Changing a minibinder against a ferritin-like protein

The target is a ferritin-like domain-containing protein from a Halanaerobiaceae bacterium.

Target sequence: MQRDILIKWLNWFYTLEMSQVELYLTQARHSNDDYLANVLLTLAATEIRHAESIKEIIIKLDSQVMLIDKLLSQIIGYIPGQVSPFIGKSNLYYYNYSLESIAVHDYKLFLKSLDFNSKIERDLAPLLLNNMIDEDLHRLWFKGQRESLS

Starting binder, the first reference: MPSLEERRRPARELQQYLDRHRKPREPFFNQVMRAFDEFSGSGDGRLLEEEFDRLWEEYREDLEKA

A model of the two together, with the target as the first chain:
């Protein structure tokens, strides 16, 4: 793909990953369940590693990481995290499951868009595939937690 | 005040869960990486996209049955 389009995709994923970080950290801060809070902190650490890996690629493309869209991060991550103690665990798990499902879908689309005549995009593939599978596993965990409430 | 180990137990148990469920996804990862290697030499990205969609649908169907 064209370099500008590739960088726009990478900055989208950086924003998405950092929104997940903000969500999980904020949910953990407001949780009265210490087990869940520590799981959310652990998941946030994984999303930070995803974001840092993406940032490294943007820097290698001789570009700058675009500032995280603060409004988007607040809409997807911070604000839903702030209201999480008022909506119950079932809705918290469903929201997180839904966000992880979007992440899986978007990683799938990005993998399909790669130009395998480009060495950089070939080398990107295992990173994106690994991140997609991580999100799918997180999705599964939230789904299972929600089902266990019933 | 919970001990350091008590705070680390949820992270350990989460990682054990993720590792257990990652194992059945390893064949999919390997199949996708093989497809990328095989079709990258063809010069036809459309064939690679179609193969990825096929692998993806098999992967989701198999896991939904389990």
């Amino acid at each position: 793909m064209q370099r500008d389009i590739l960088i726009k995709w990478l900055n989208w994923f950086y924003t998405l990953e950092m929104s997940q970080v903000e969500l999980y950290l904020t949910q953990a801060r407001h949780s009265n369940d210490d087990y869940l809070a520590n799981v959310l902190l652990t998941l946030a650490a994984t999303e930070i590693r995803h974001a840092e890996s993406i940032k490294e690629i943007i820097i290698k493309l001789d570009s700058q990481v675009m500032l995280i869209d603060k409004l988007l991060s607040q809409i997807i991550g911070y604000i839903p995290g702030q209201v999480s103690p008022f909506i119950g665990k079932s809705n918290l798990y469903y929201y997180n499951y839904s966000l992880e499902s979007i992440a899986v879908h978007d990683y799938k689309l990005f993998l399909k868009s790669l130009d395998f005549n480009s060495k950089i995009e070939r080398d990107l593939a295992p990173l994106l595939l690994n991140n997609m599978i991580d999100e799918d596993l997180h999705r599964l965990w939230f789904k299972g937690q929600r089902e266990s409430l019933s | 005040m919970p001990s350091l180990e008590e705070r680390r137990r949820p992270a350990r148990e989460l990682q054990q869960y993720l590792d257990r469920h990652r194992k059945p996804r390893e064949p999919f990862f390997n199949q996708v990486m093989r497809a990328f290697d095989e079709f990258s030499g063809s010069g036809d990205g459309r064939l690679l996209e179609e193969e990825f969609d096929r692998l993806w649908e098999e992967y989701r169907e198999d896991l939904e049955k389990a």

All structures and outcomes here are computational predictions, not measurements.

Could L18Q+R22N+F29S+E49I give the binder a tighter hold on the target?

Result: No, the predicted hold is far looser. In the reference, binder F29 rests on target P126, L129, N130 and I133, while binder R22 and E49 pair with target D134 and K112. The variant cannot be placed reliably, so blaming lost hydrophobic surface or charge is only an inference.

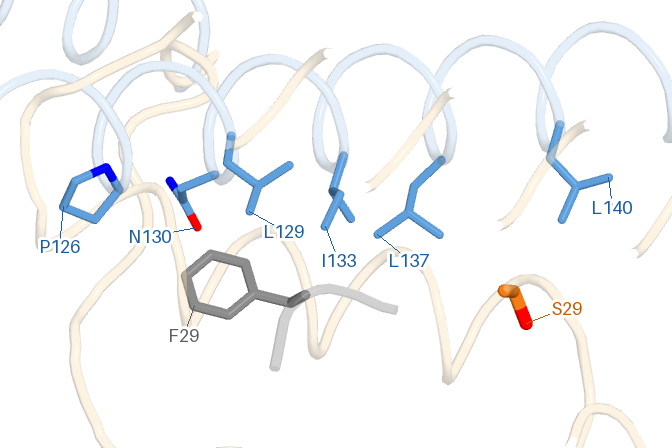
F29S overlaid on the earlier pose near target P126, L129 and I133, with the old side chain gray, the new orange and target residues blue. Dashes in these pictures mark polar contacts in a single prediction; the text goes by what most predictions agree on, which may be fewer bonds.

Does the E13D+F28L+F36I+L48R variant represent an improvement in binding?

Result: No, a large regression is predicted. Binder D13 keeps the hydrogen bond to target Y35, but F28L gives up target M132, F36I loses target L111 and A125, and L48R leaves target F116. Thinner coverage of these nonpolar groups is a likely cause.

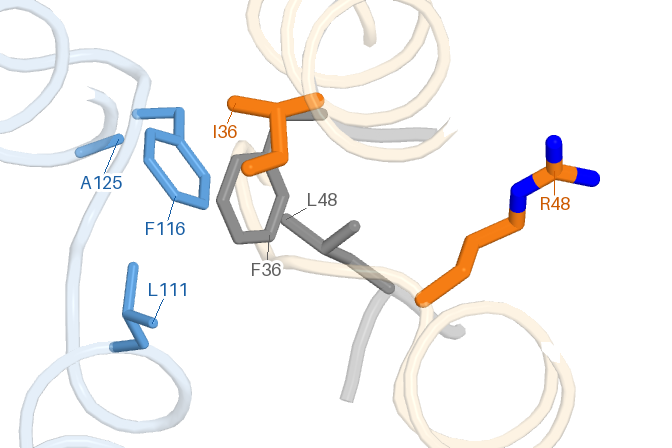
F36I and L48R beside target L111, F116 and A125.

Will the target be bound less tightly after P10L+L14V+R22N+F36L?

Result: Yes, far less tightly in the prediction. Binder L14, on the first helix, reaches target V39, T42, L43 and W141; the shorter valine misses L43 and W141. The other changes shed contacts with target Y35, D134, L111 and A125, so no single culprit emerges.

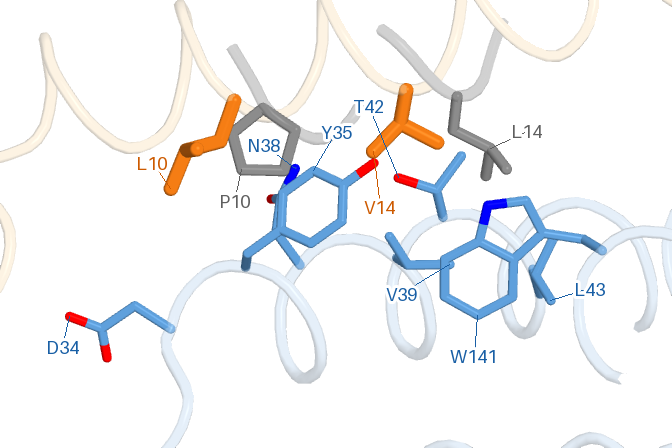
L14V and P10L near target Y35, N38, L43 and W141.

True or false: R9I+L18I+F36M+L48A would outperform the reference in binding the target.

Result: False, it is predicted to underperform badly. Binder L18 lay against target L137 and H138, whereas isoleucine only grazes L137. Binder I9 trades target Y35 for N38, M36 loses target L111, and the small A48 no longer reaches target F116. The whole binder shifts, perhaps because several supports weaken together.

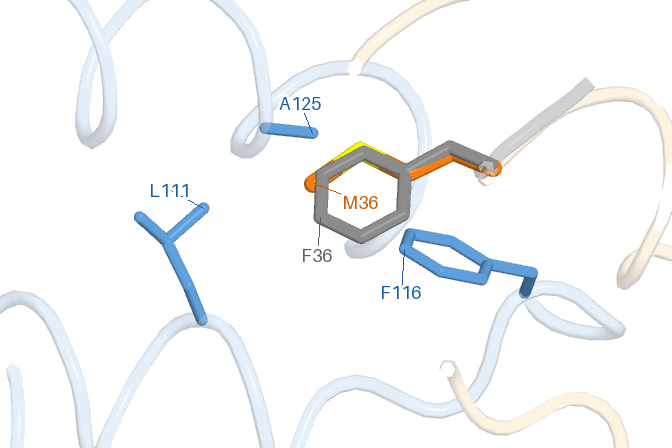
F36M with target L111, F116 and A125.

Would L14E+L18F+R22Q+F29M be considered affinity-maturing?

Result: No, it sharply erodes predicted affinity. Binder M29 keeps the phenylalanine's partners and F18 reaches target W141, but Q22 loses the salt bridge to target D134 and the pose moves. Although binder E14 hydrogen-bonds to target Y35 and W141, that may not repay the cost of stripping water from a charged group.

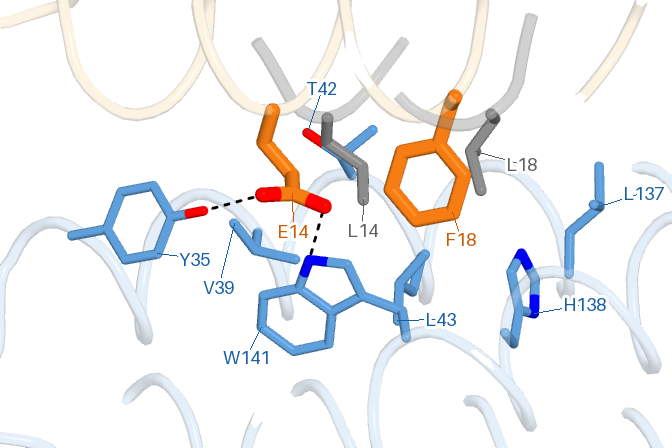
L14E and L18F among target Y35, V39, L137 and W141.

Should I expect P10L+E13D+L18F+L48F to leave binding intact, or change it?

Result: Expect a change for the worse. Binder F48 stays on target F116, but L10 and D13 both lose target Y35. The bulkier binder F18 now touches target L43 and W141 while binder L14 loses them, suggesting that the ring displaces its neighbour.

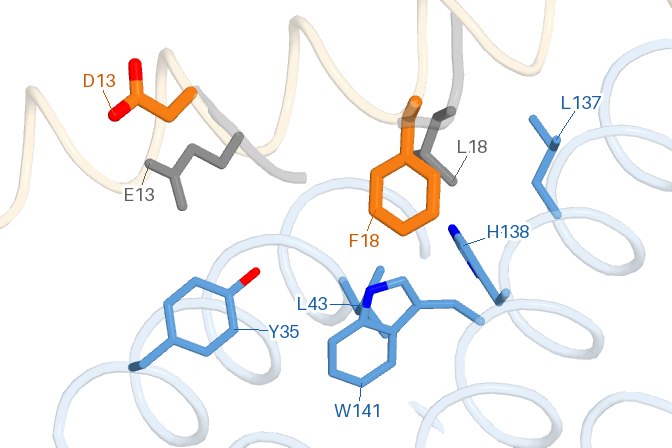
L18F and E13D near target Y35, L43, L137 and W141.

Could A11V+F36L+S40D+E57N tighten the binder's hold?

Result: No, the predicted hold stays similar, and the changes are not kept. Binder L36 loses target L111 but still covers F116 and A125, so an aromatic ring seems dispensable here. Binder V11 only brushes target T42, where alanine packed, and binder positions 40 and 57 had little contact to lose.

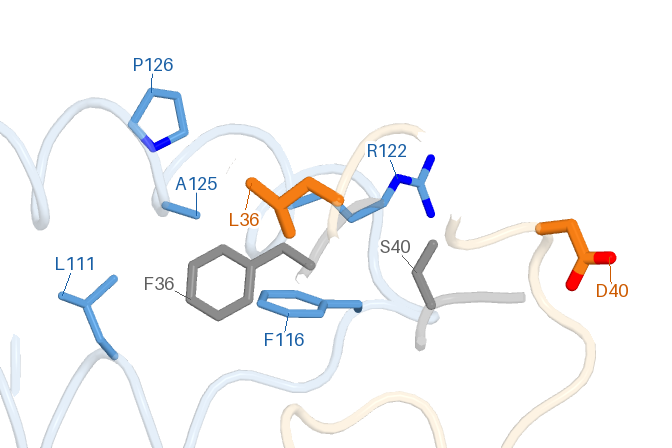
F36L and S40D beside target L111, F116, R122 and A125.

Does A11V+H21R+R22L+D53E improve binding to the target?

Result: No, the computed regression is large. The longer binder E53 adds a salt bridge to target K108 while retaining K112. However, H21R moves from target L140 to L137, and R22L abandons target D134 and L137. Disruption along the first helix may outweigh the added charge pairing.

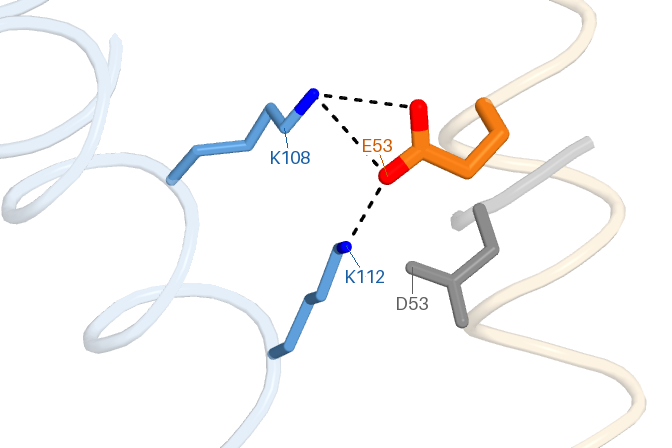
D53E with target K108 and K112.

Will the target be held less tightly after P10W+L18E+R22K+F29M?

Result: Yes, predicted binding is weaker. Binder M29 again preserves its position's contacts, and W10 lies on target D34 and Y35. But L18E withdraws from target L137 and H138, R22K loses target D134, and the binder repositions. Putting a charge in place of leucine's nonpolar surface plausibly contributes.

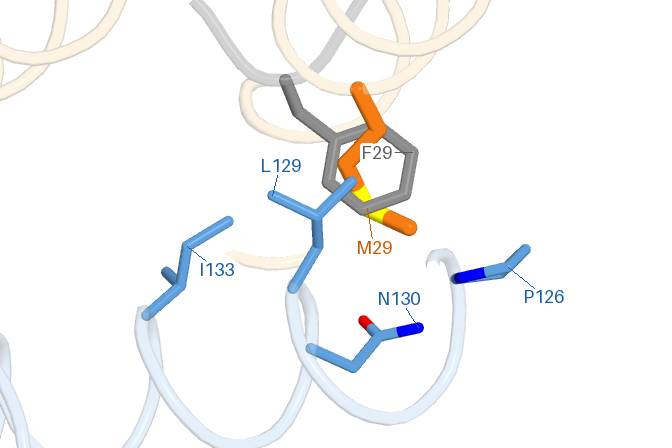
F29M against target P126, L129, N130 and I133.

True or false: R9V+H21M+R22I+R25K would bind better than the reference.

Result: False, it is predicted to do far worse. The original residues meet target Y35, L140, I133 and L137, and binder R22 and R25 form salt bridges with target D134 and D136. Less positive charge opposite this acidic patch may hurt, but the variant's placement is too uncertain to tell.

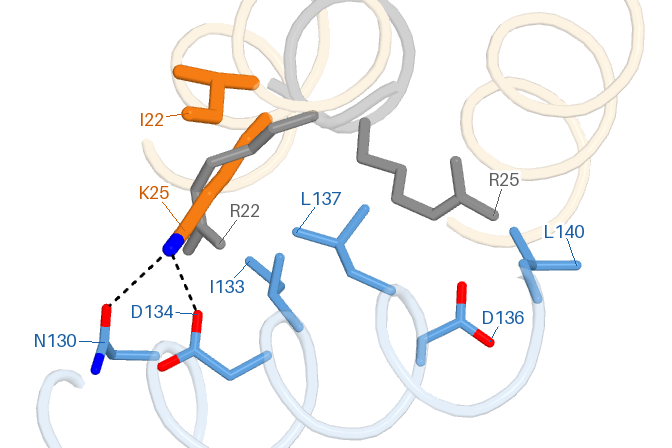
R25K and R22I near target I133, D134, D136 and L137.

Would E13D+L48F+Y59F+R60E count as affinity-maturing?

Result: Yes, predicted affinity rises, and this variant becomes the reference. On the second helix, binder F48 touches target K112 as well as F116. R60E removes a positive charge close to target R139, probably easing repulsion. Binder D13 retains the hydrogen bond to target Y35, while Y59F gives up the one to target D136. Better packing and charge balance may both help, though neither is isolated.

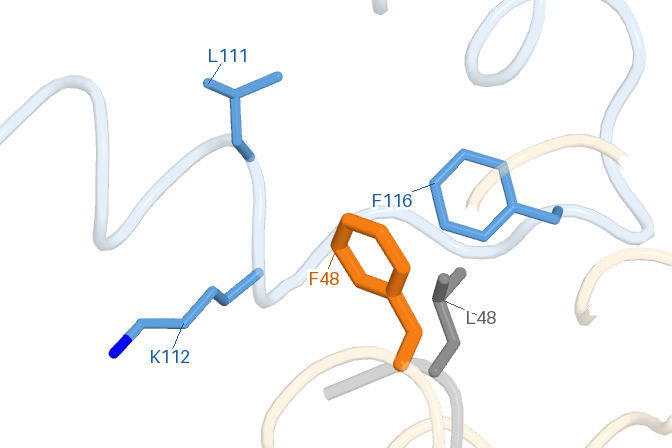
L48F beside target L111, K112 and F116.

Should I expect R9G+P10G+E49K+W56F to preserve binding, or alter it?

Result: Expect it to worsen. Binder F56 keeps the tryptophan's contacts with target K108 and M132. The glycines, however, only skim target Y35, and adjacent glycines may loosen the helix. E49K puts a positive charge near target K112 and largely loses that contact.

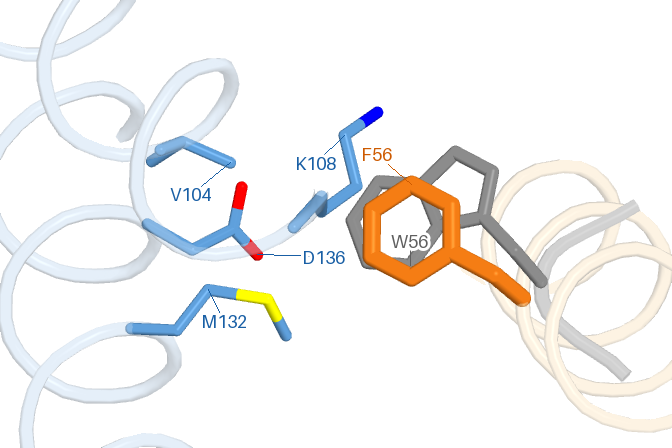
W56F with target V104, K108 and M132.

Could L14A+F29V+V32M+S40I give a tighter grip on the target?

Result: No, the modelled grip is much looser. Binder A14 retains only target V39, and V29 loses target N130 and I133. Binder M32 and I40 keep their positions' partners. As with L14V earlier, the smaller side chains probably leave the interface underfilled.

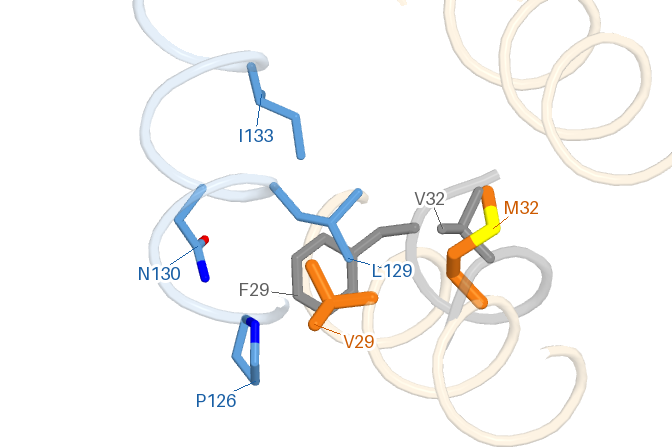
F29V and V32M near target P126, L129, N130 and I133.

Is the R7K+L18R+M33I+F36Y variant an improvement in binding?

Result: No, it is a large predicted step back. Binder Y36 adds a hydrogen bond to the backbone of target L111, I33 loses target A125, and K7 remains peripheral. Binder R18 hydrogen-bonds to target T46 and H138 but approaches target R49. That likely repulsion, along with lost packing on target V39 and L140, may outweigh the new bonds.

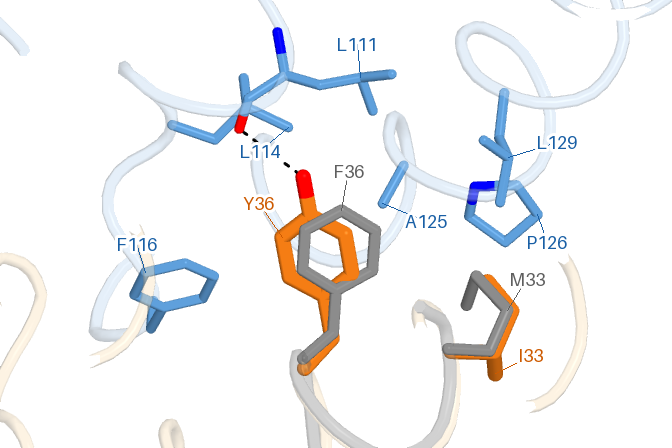
F36Y and M33I among target L111, F116, A125 and P126.

Will the target be bound less tightly after P10G+A11V+Y17F+W56F?

Result: No, it is predicted to be bound more tightly, and this variant becomes the reference. Binder F17 adds target L137 to L140 and W141, and binder F56 adds target V104. Binder G10 makes little contact, but V11 moves from target T42 to N38, S3 hydrogen-bonds to target D34, and the backbone of binder R7 bonds to target N38. The gain comes despite losing binder R22's salt bridge. P10G and W56F also appeared in a losing variant, so their company evidently matters.

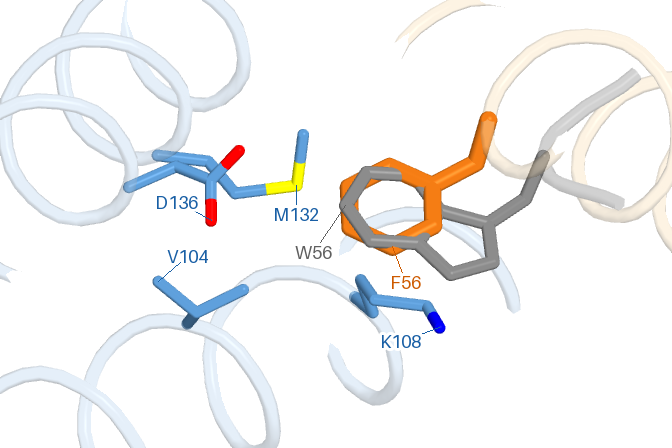
W56F beside target V104, K108, M132 and D136.

True or false: P2L+R7L+S40A+F52L would outperform the reference.

Result: False, it is expected to bind less well. Binder F52 spans target K108, K112 and M132, whereas leucine touches only K112. Binder L7 keeps the backbone hydrogen bond but stops packing on target D34 and N38. These losses seem to exceed any benefit from binder A40 meeting target R122; binder position 2 stays out of contact.

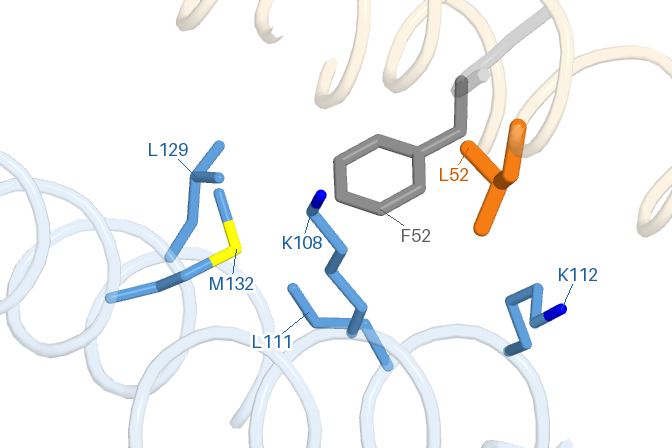
F52L near target K108, K112 and M132.

Would E6D+R7M+F28K+F56H mature the binder's affinity?

Result: No, computed affinity falls steeply. Binder F28 covered target L129, M132 and I133, while lysine finds no lasting partner. Binder H56 keeps target K108 but loses V104 and M132. With binder M7 preserving its position's contacts and D6 meeting target Y35, polar replacements around target M132 are the likelier cause.

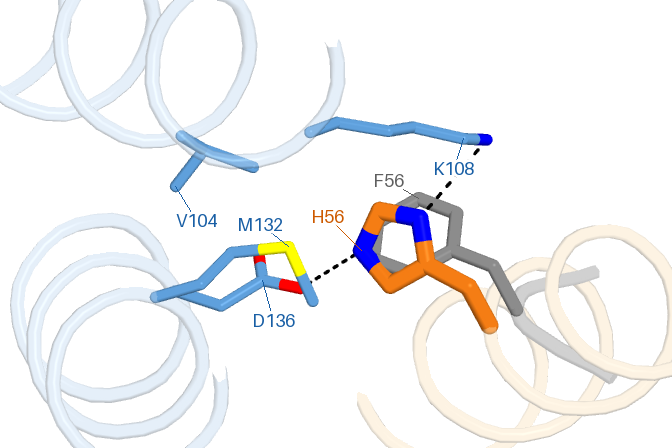
F56H with target V104, K108 and M132.

Should I expect F17L+G41P+E49D+L63Y to leave binding as it is, or change it?

Result: Expect it to become much worse. Binder L17 retains target W141 but loses L137 and L140, and P41 in the binder's loop drops a faint contact with target F116 and N117. Binder D49 and Y63 keep their positions' partners. The missing ring or a stiffer loop could be responsible, and hydrogen bonds to target D34 and Y35 also disappear.

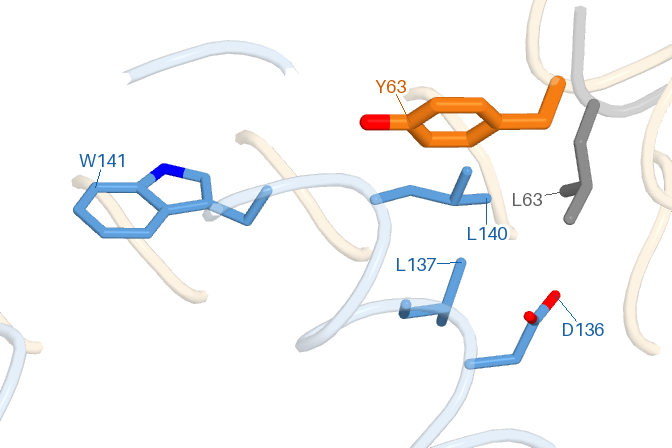
L63Y near target L137, L140 and W141.

The best design overall carries E13D+L48F+Y59F+R60E and P10G+A11V+Y17F+W56F.

Final sequence: MPSLEERRRGVRDLQQFLDRHRKPREPFFNQVMRAFDEFSGSGDGRLFEEEFDRLFEEFEEDLEKA

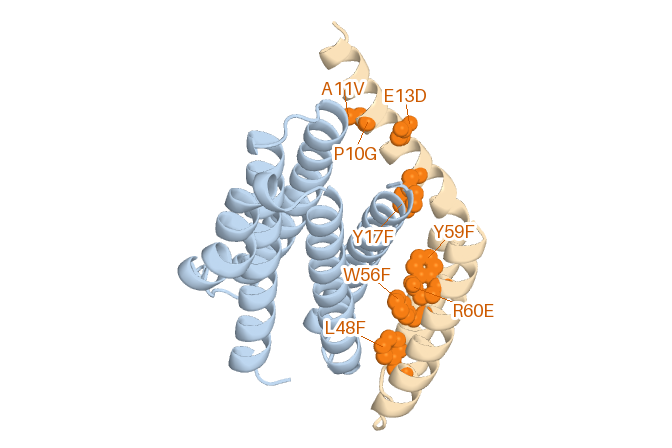
The final complex, with the target pale blue, the binder pale orange and side chains that differ from the start as orange spheres.

The predictions favor broad hydrophobic coverage from both binder helices, although grouped changes make each preference an inference. On the first helix, they favor leucine at 14 and 18 and phenylalanine at 17, facing target L43, L137, L140 and W141. Binder F28 and F29 cover the patch around target L129 and I133, and position 36 suits phenylalanine, or apparently leucine, against target F116 and A125. On the second helix, phenylalanines at 48, 52 and 56 cover target F116, K112, K108, M132 and V104.

Polar partners complete the favored interface: binder S3 with target D34, binder D13 with target Y35, binder R25 with target N130 and D134, binder D53 with target K112, and binder E60 with target R139, despite nearby target D136. The predictions argue against shrinking binder L14, F17, F29 or F52, or placing charges at binder positions 14, 18 or 28. Added hydrogen bonds and salt bridges repeatedly fail to rescue variants that give up this packing.